Interviewer: The binder covers a surface of helices and loops, mixing hydrophobic and charged side chains, on an Immunity protein 63 domain-containing protein from Actinomycetes.

The target, possibly one domain of that protein, is: MTTISNDKFIEAVVSAAHRKVIELSEEHIFFNGPDPQVMIHIWRKDGFYFSGTSERSYRPGGEIRANDLTTVKQWLVMELFDHLRLSLHLEDIGIAFRWLSPAPHWSQDLETGELLYEGSSTGIIADISTRAALNLPWFMKHSPERLFEIAHIESTKEVCQALFGMPRVPFAKPTDRQE

The starting 71-residue minibinder is: SRLEELLKRMSPDLLVILAVMIMFRVQQEVEETEEVSDLRDQVNSIVERDDFFDASKEETESLIMKLAREL

Structure prediction before any mutation:
Amino acid sequence: MTTISNDKFIEAVVSAAHRKVIELSEEHIFFNGPDPQVMIHIWRKDGFYFSGTSERSYRPGGEIRANDLTTVKQWLVMELFDHLRLSLHLEDIGIAFRWLSPAPHWSQDLETGELLYEGSSTGIIADISTRAALNLPWFMKHSPERLFEIAHIESTKEVCQALFGMPRVPFAKPTDRQE
Amino acid sequence: SRLEELLKRMSPDLLVILAVMIMFRVQQEVEETEEVSDLRDQVNSIVERDDFFDASKEETESLIMKLAREL
């Protein structure tokens, strides 16, 4: 039986980022985030999967809730992406994530935080105060395992192409439509 | 500025990637003008040169700053 505390993928990613998973229960773990005063938690409750942060002894706030652990695993690799690369002495590409466009067809309900695909609920709720709604859909184009592999690509150009599929063709002049 | 300081530490490859990403946003969010068209031409010129080197790093940094200002 696979629980959050015995998930081999979560353990592998966290360990590759030079962090140690600490078990609070079979369905709740945490580890040090990028800021050593911040803990990143992953937990399951009421059939949903969550990730969020805590400071000191406070309970974690849910930054993401999903129906599927796969989504939280994609979130995990996204959150640790720079640290995985830094552990390999590779260039940090996290600044590029701040400039991502909204993924086509994705939006967020600002009242609930729910991510929508073509206007329909995805079952994913993300904190509206973060870039989760903008970044996560780009990462969700890849499996968690593929994202972990991508994080290890040495070439900065190749890792960005693998993540975002960036075109090599020249930008075309837009039509007269204004959006 | 904070962005200028960050750009100076980036590899030429990352700078080109960033320019492309910001140009995607400009194309979606900013009304077409002569300045936007000129910036697009500059980005296209860089993208066509897959073997871009350090010699054009300052030009790419300047282009990124101009693109970011459009947003």
């Amino acid at each position: 039986m696979t629980t959050i505390s015995n998930d081999k993928f979560i353990e592998a990613v966290v360990s590759a980022a030079h962090r140690k998973v600490i078990e609070l229960s079979e369905e709740h773990i945490f580890f040090n985030g990028p800021d050593p005063q911040v803990m990143i938690h992953i937990w399951r409750k009421d059939g949903f999967y969550f990730s969020g942060t805590s400071e000191r002894s406070y309970r974690p706030g849910g930054e993401i809730r999903a129906n599927d652990l796969t989504t939280v695993k994609q979130w995990l690799v996204m959150e640790l992406f720079d640290h995985l690369r830094l552990s390999l002495h590779l260039e940090d590409i996290g600044i590029a994530f701040r400039w991502l466009s909204p993924a086509p067809h994705w939006s967020q309900d600002l009242e609930t935080g729910e991510l929508l695909y073509e206007g329909s609920s995805t079952g994913i709720i993300a904190d509206i105060s973060t870039r989760a709604a903008l970044n996560l859909p780009w990462f969700m184009k890849h499996s968690p395992e593929r994202l972990f592999e991508i994080a290890h690509i040495e070439s900065t150009k190749e890792v960005c192409q693998a993540l975002f599929g960036m075109p090599r063709v020249p930008f075309a002049k837009p039509t007269d439509r204004q959006e | 500025s904070r962005l200028e300081e960050l750009l100076k530490r980036m590899s030429p490859d990352l700078l080109v990637i960033l320019a492309v990403m910001i140009m995607f946003r400009v194309q979606q969010e900013v009304e077409e003008t002569e300045e936007v068209s000129d910036l697009r031409d500059q980005v296209n010129s860089i993208v066509e040169r897959d073997d871009f080197f350090d010699a054009s790093k300052e030009e790419t940094e300047s282009l990124i700053m101009k693109l970011a200002r459009e947003l």

How do they meet?

Designer: The binder's second helix supplies most of the contacts, reaching the target's Trp99 in a helix and Phe171 in a loop. All structures here are modelled, and every verdict on binding is a prediction drawn from them, not a measurement.

Interviewer: What does Met21Asn/Met23Ser do?

Designer: It is predicted to be harmful. In helix 2, Met21 lies against target Ala96, Leu100 and Phe164, and Met23 against Phe171. Asparagine offers only a hydrogen bond to Ala96's backbone, and serine makes no lasting contact. Lost hydrophobic packing is the likely cost, though either substitution could be responsible.

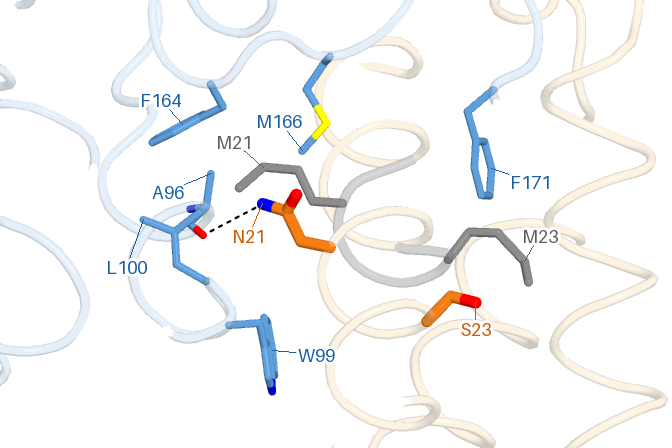
Met21Asn/Met23Ser near target Ala96, Leu100, Phe164 and Phe171, with old side chains gray, new ones orange and target residues blue. In every panel, a dashed line is a polar contact in that particular model; a bond that most other predictions lack is treated as absent in the text.

Interviewer: And Leu6Glu, in helix 1?

Designer: That one is predicted to be helpful. Leucine only grazes target Ile95, whereas glutamate rests against it and forms a salt bridge with Arg98. The charge pairing probably explains the gain, and this mutant becomes the current lead.

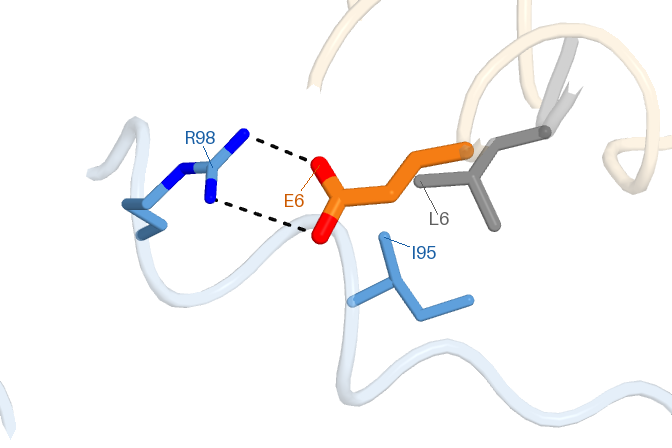
Leu6Glu with target Ile95 and Arg98.

Interviewer: What about Gln27Glu?

Designer: The prediction is harmless, with no real gain, so the lead stays. These similarly shaped side chains both reach target Phe171 from helix 2.

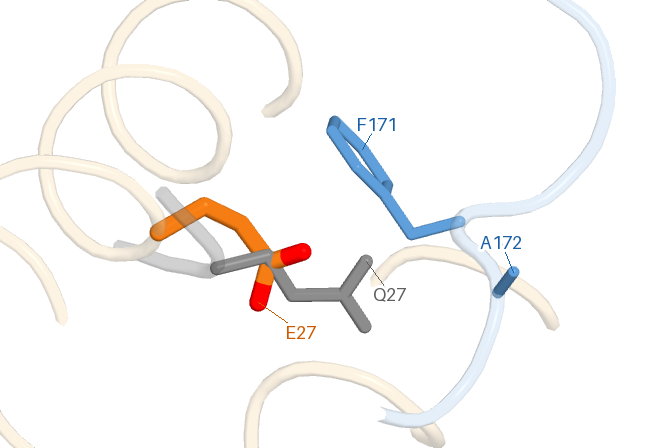
Gln27Glu beside target Phe171 and Ala172.

Interviewer: How does Asp13Tyr fare?

Designer: It is predicted to be very harmful. The helix 2 aspartate sits against target Lys157. Tyrosine instead meets Glu91, Ile93, Thr156 and Val169, hydrogen bonding to Ile93's backbone, but the binder docks differently. Perhaps the ring cannot fit the original arrangement.

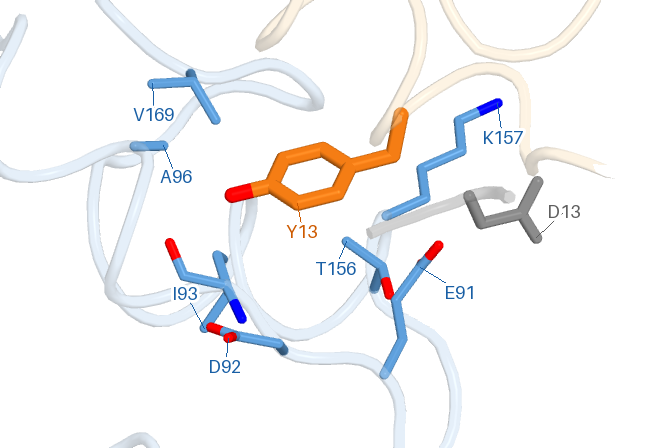
Asp13Tyr among target Glu91, Ile93, Thr156, Lys157 and Val169.

Interviewer: And Leu3Glu/Glu32Arg?

Designer: This pair is expected to be harmful. Leu3, in helix 1, touches target Trp99, and glutamate gives that up. The binder's loop residue Glu32 leans on target Pro174, while arginine merely brushes Thr175. New contacts elsewhere with target Ser101 and Trp99 apparently do not compensate.

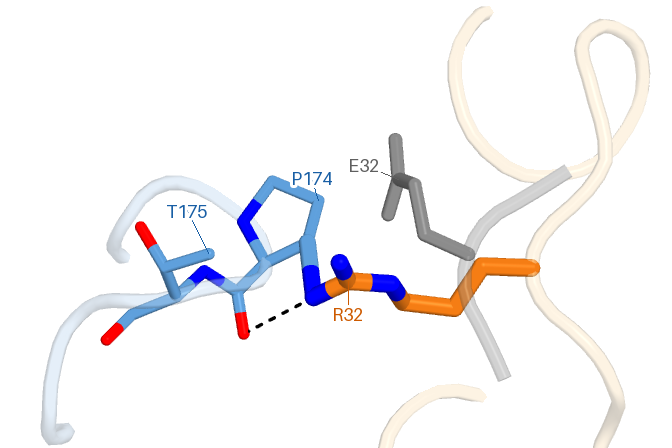
Glu32Arg near target Pro174 and Thr175.

Interviewer: What happens with Leu14Trp/Arg40Leu?

Designer: It is predicted to be severely harmful. Leu14 in helix 2 nestles among target Glu91, Ile93 and Thr156, and Arg40 in helix 3 lies along Phe171 and Lys173. The mutant cannot be placed reliably, so crowding by tryptophan is only a guess.

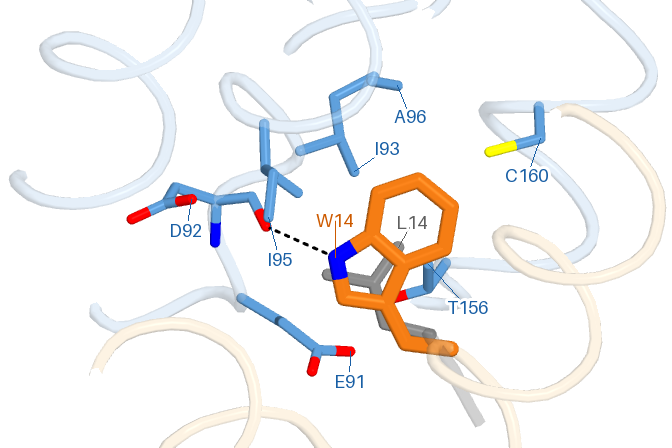
Leu14Trp with target Glu91, Ile93 and Thr156.

Interviewer: And Leu18Ile/Glu29Arg, both in helix 2?

Designer: Harmless, by prediction, and not carried forward. Isoleucine keeps leucine's contact with target Trp99 and adds Ala96. Glu29 scarcely reaches target Pro102 and arginine finds no steady partner, so little seems at stake there.

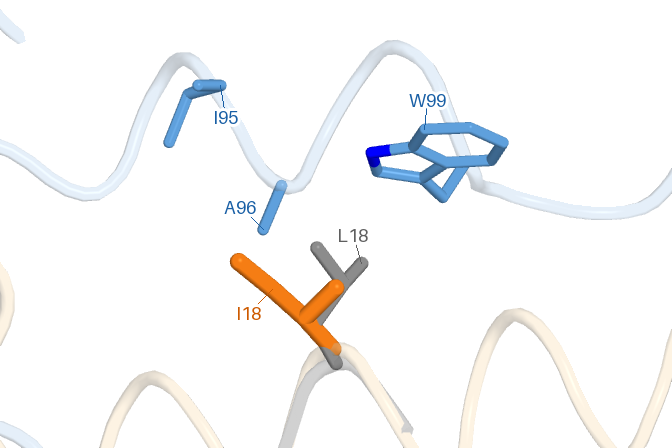
Leu18Ile beside target Ile95, Ala96 and Trp99.

Interviewer: What about Arg40Leu/Glu48Phe, in helix 3?

Designer: Together they are predicted to be harmful. Glu48 just skims target Pro170, while phenylalanine settles against Ala172 and Lys173. However, leucine loses Arg40's contacts with target Phe171 and Lys173, which may outweigh the new packing.

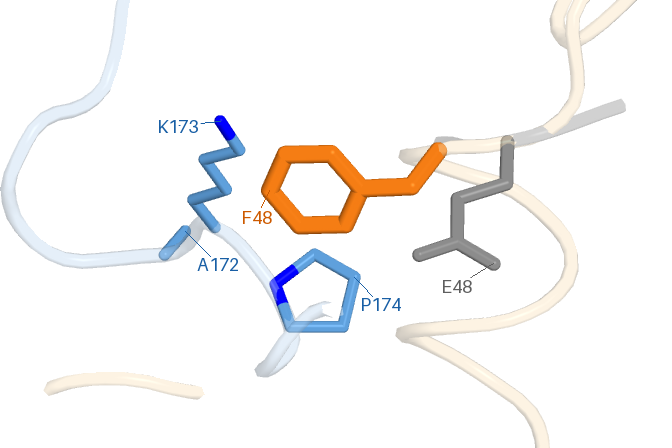
Glu48Phe near target Ala172 and Lys173, with the old binder laid onto the new pose.

Interviewer: And Leu18Ile alone?

Designer: It is predicted to be harmless, leaving the lead unchanged. Target Trp99 is again kept and Ala96 added, suggesting that either aliphatic shape serves.

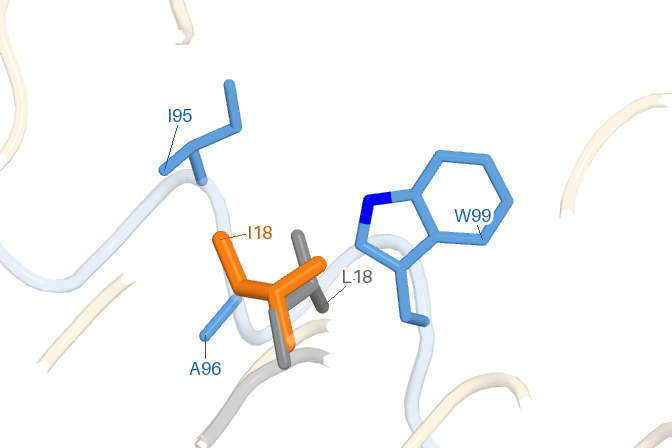
Leu18Ile with target Ala96 and Trp99.

Interviewer: How about Ile17Leu/Arg25Tyr?

Designer: The prediction for this helix 2 pair is harmful. Ile17 touches target Thr156, Lys157, Cys160 and Met166, and leucine retains only Cys160 and Met166. Tyrosine keeps arginine's contact with target Ser101 and adds Leu100, but binder Val20 and Met21 lose target Met166. Looser packing may be to blame.

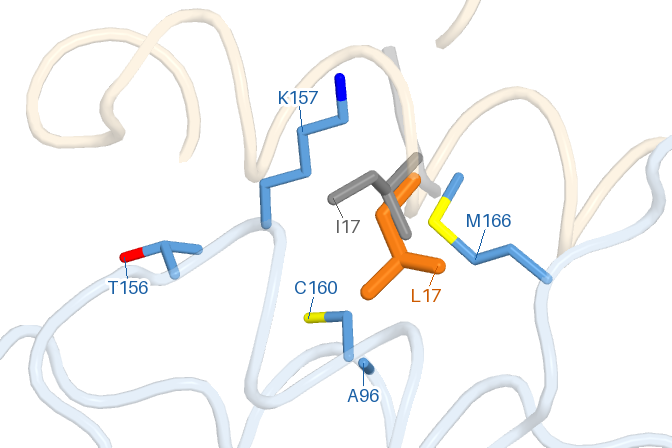
Ile17Leu among target Thr156, Lys157, Cys160 and Met166.

Interviewer: And Leu14Pro/Leu18Ala?

Designer: This mutant is expected to be very harmful, and it has no trustworthy placement. It removes the leucines that meet target Glu91, Ile93, Thr156 and Trp99. Proline, lacking a backbone hydrogen bond donor, may also disturb helix 2.

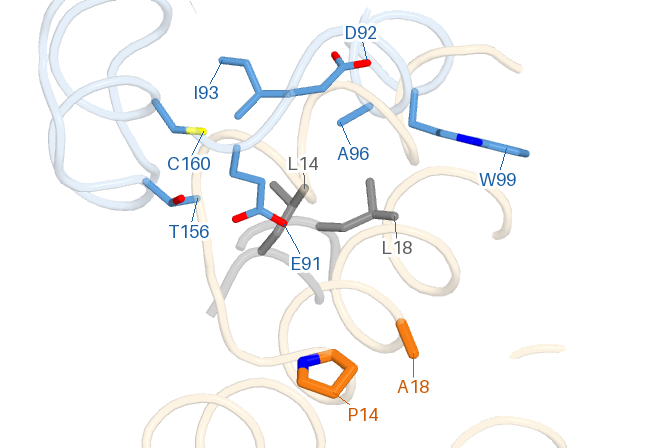
Leu14Pro/Leu18Ala laid onto the earlier design's pose, near target Glu91, Ile93, Trp99 and Thr156.

Interviewer: What does Phe24Glu/Arg49Lys do?

Designer: It is predicted to be helpful. Phe24, in helix 2, rests on target Pro167 and Phe171. Glutamate keeps Phe171 and forms a salt bridge with target Arg168. Neither residue at binder loop position 49 has a stable target contact, so the bridge is the likelier cause, though no mutant isolates it. Both substitutions join Leu6Glu in the current lead.

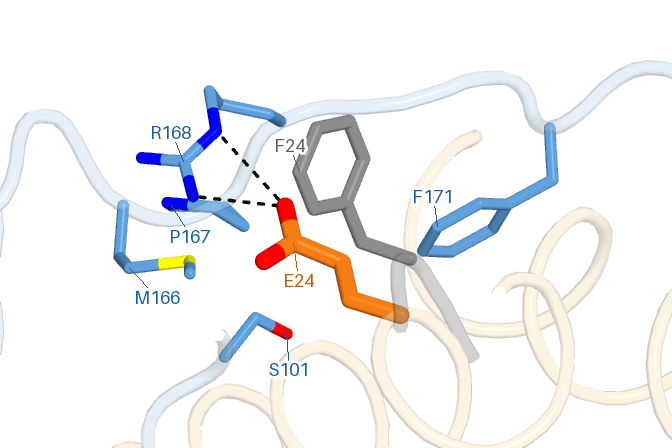
Phe24Glu with target Pro167, Arg168 and Phe171.

Interviewer: And Leu18Val?

Designer: Predicted harmless, about level with the lead, and not kept. The shorter valine touches target Ala96 instead of Trp99, while binder Met21 picks up Trp99, possibly compensating.

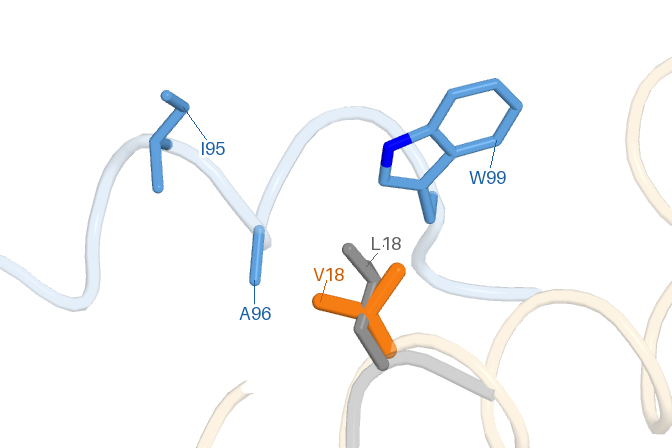
Leu18Val near target Ala96 and Trp99.

Interviewer: What about Leu18Phe/Met23Gln?

Designer: That combination is predicted to be strongly harmful. Phenylalanine extends beyond target Trp99 to Ile95 and Ala96, but glutamine loses methionine's contact with target Phe171, and binder Gln27 loses it too. Bulk at one site or polarity at the other could be the trouble.

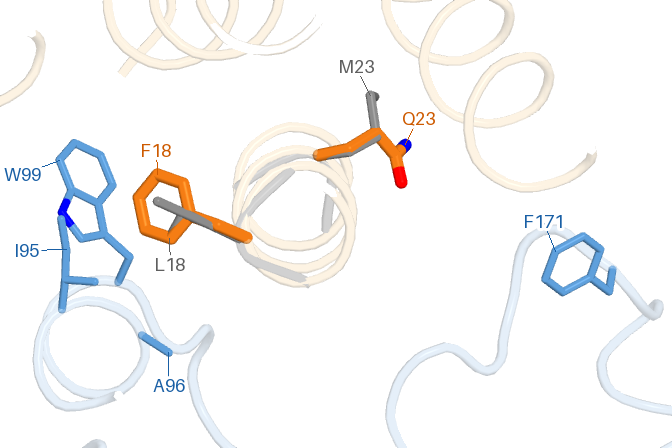
Leu18Phe/Met23Gln with target Ile95, Ala96, Trp99 and Phe171.

Interviewer: And Leu18Pro/Phe52Tyr?

Designer: Harmful is the prediction. Proline still touches target Trp99 but may distort helix 2, where binder Met21 loses target Ala96 and Phe164. In a binder loop, tyrosine also gives up Phe52's contact with target Lys157.

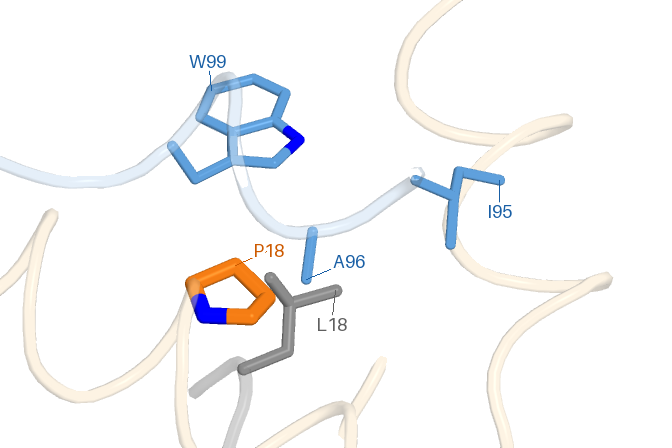
Leu18Pro beside target Ile95, Ala96 and Trp99.

Interviewer: How does Leu18Arg/Arg25Lys fare?

Designer: It is expected to be very harmful. Arg18 still meets target Trp99 but brings charge to a hydrophobic patch. Arg25 spans target Trp99, Leu100 and Ser101, whereas lysine hardly reaches Ser101. Binder Ala68 and Leu71 also leave Trp99, so poorer coverage of that ring is a plausible cause.

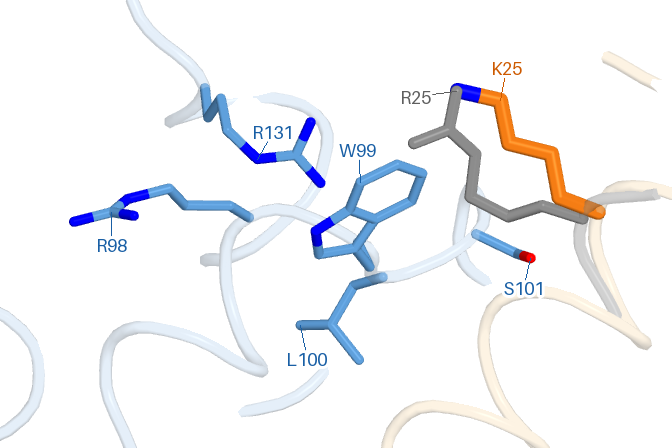
Arg25Lys near target Trp99, Leu100, Ser101 and Arg131.

Interviewer: And Ser11Val/Ala68Ile?

Designer: It is predicted to be severely harmful, with no dependable docking. The binder's loop residue Ser11 hydrogen bonds to target Glu91 through both backbone and side chain, and valine lacks the hydroxyl. Ala68, in helix 4, abuts target Trp99, where isoleucine might be too large. The effects cannot be separated.

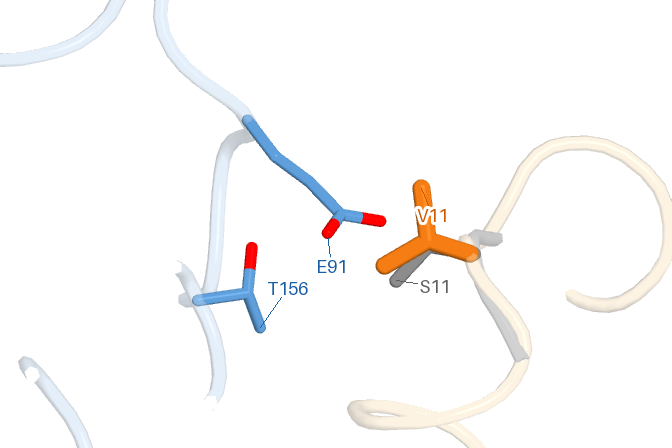
Ser11Val laid onto the earlier design's pose, near target Glu91 and Thr156.

Interviewer: What about Phe52Trp?

Designer: This substitution is predicted to be helpful. Tryptophan keeps phenylalanine's contact with target Lys157 and reaches Pro167, while binder Ile17 regains target Met166. The broader ring seems to span the target's helix and loop, and the mutant becomes the current lead.

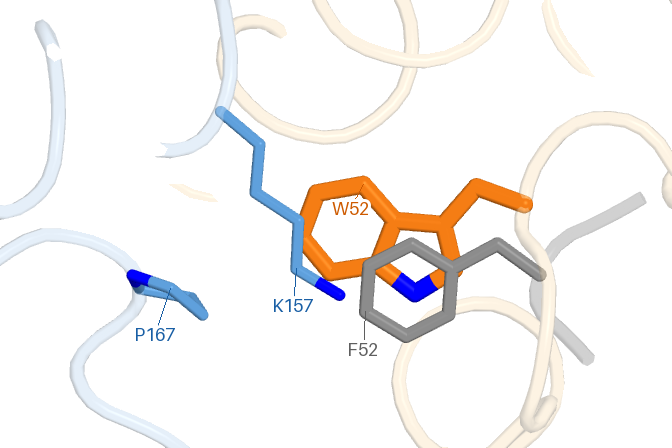
Phe52Trp with target Lys157 and Pro167.

Interviewer: Which design is best overall?

Designer: Leu6Glu/Phe24Glu/Arg49Lys/Phe52Trp, which is predicted to bind far better than the start, with a confidently modelled interface.

Its sequence is: SRLEEELKRMSPDLLVILAVMIMERVQQEVEETEEVSDLRDQVNSIVEKDDWFDASKEETESLIMKLAREL

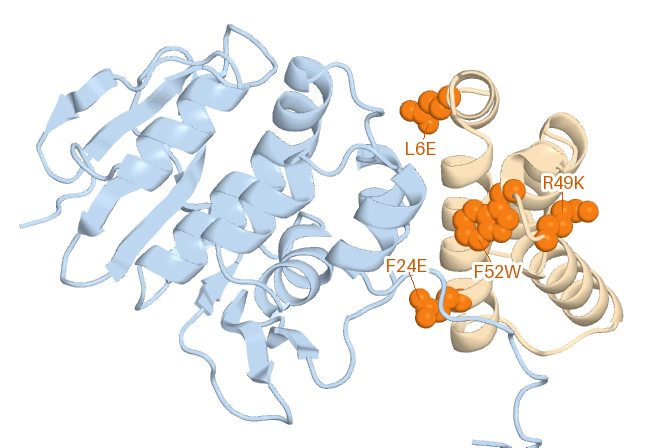
The whole final complex, with the target pale blue, the binder pale orange and side chains that differ from the start as orange spheres.

Interviewer: So what does this target want from a binder?

Designer: The predictions favor a hydrophobic face on helix 2, with Leu14, Ile17, Met21 and Met23, and leucine, isoleucine or valine at 18. Target Trp99 is covered by binder Leu18, Ile22, Arg25, Ala68 and Leu71, and target Phe171 by binder residues including Val20, Met23, Arg40 and Asn44.

Around that face, they favor glutamates at 6 and 24 opposite target Arg98 and Arg168, serine at 11 for target Glu91, and tryptophan at 52.

They disfavor tyrosine at 13. With less certainty, since these substitutions come in pairs, they also disfavor polar replacements for Met21 and Met23, proline in helix 2, large rings at 14 or 18, arginine at 18, and losing the arginines at 25 or 40.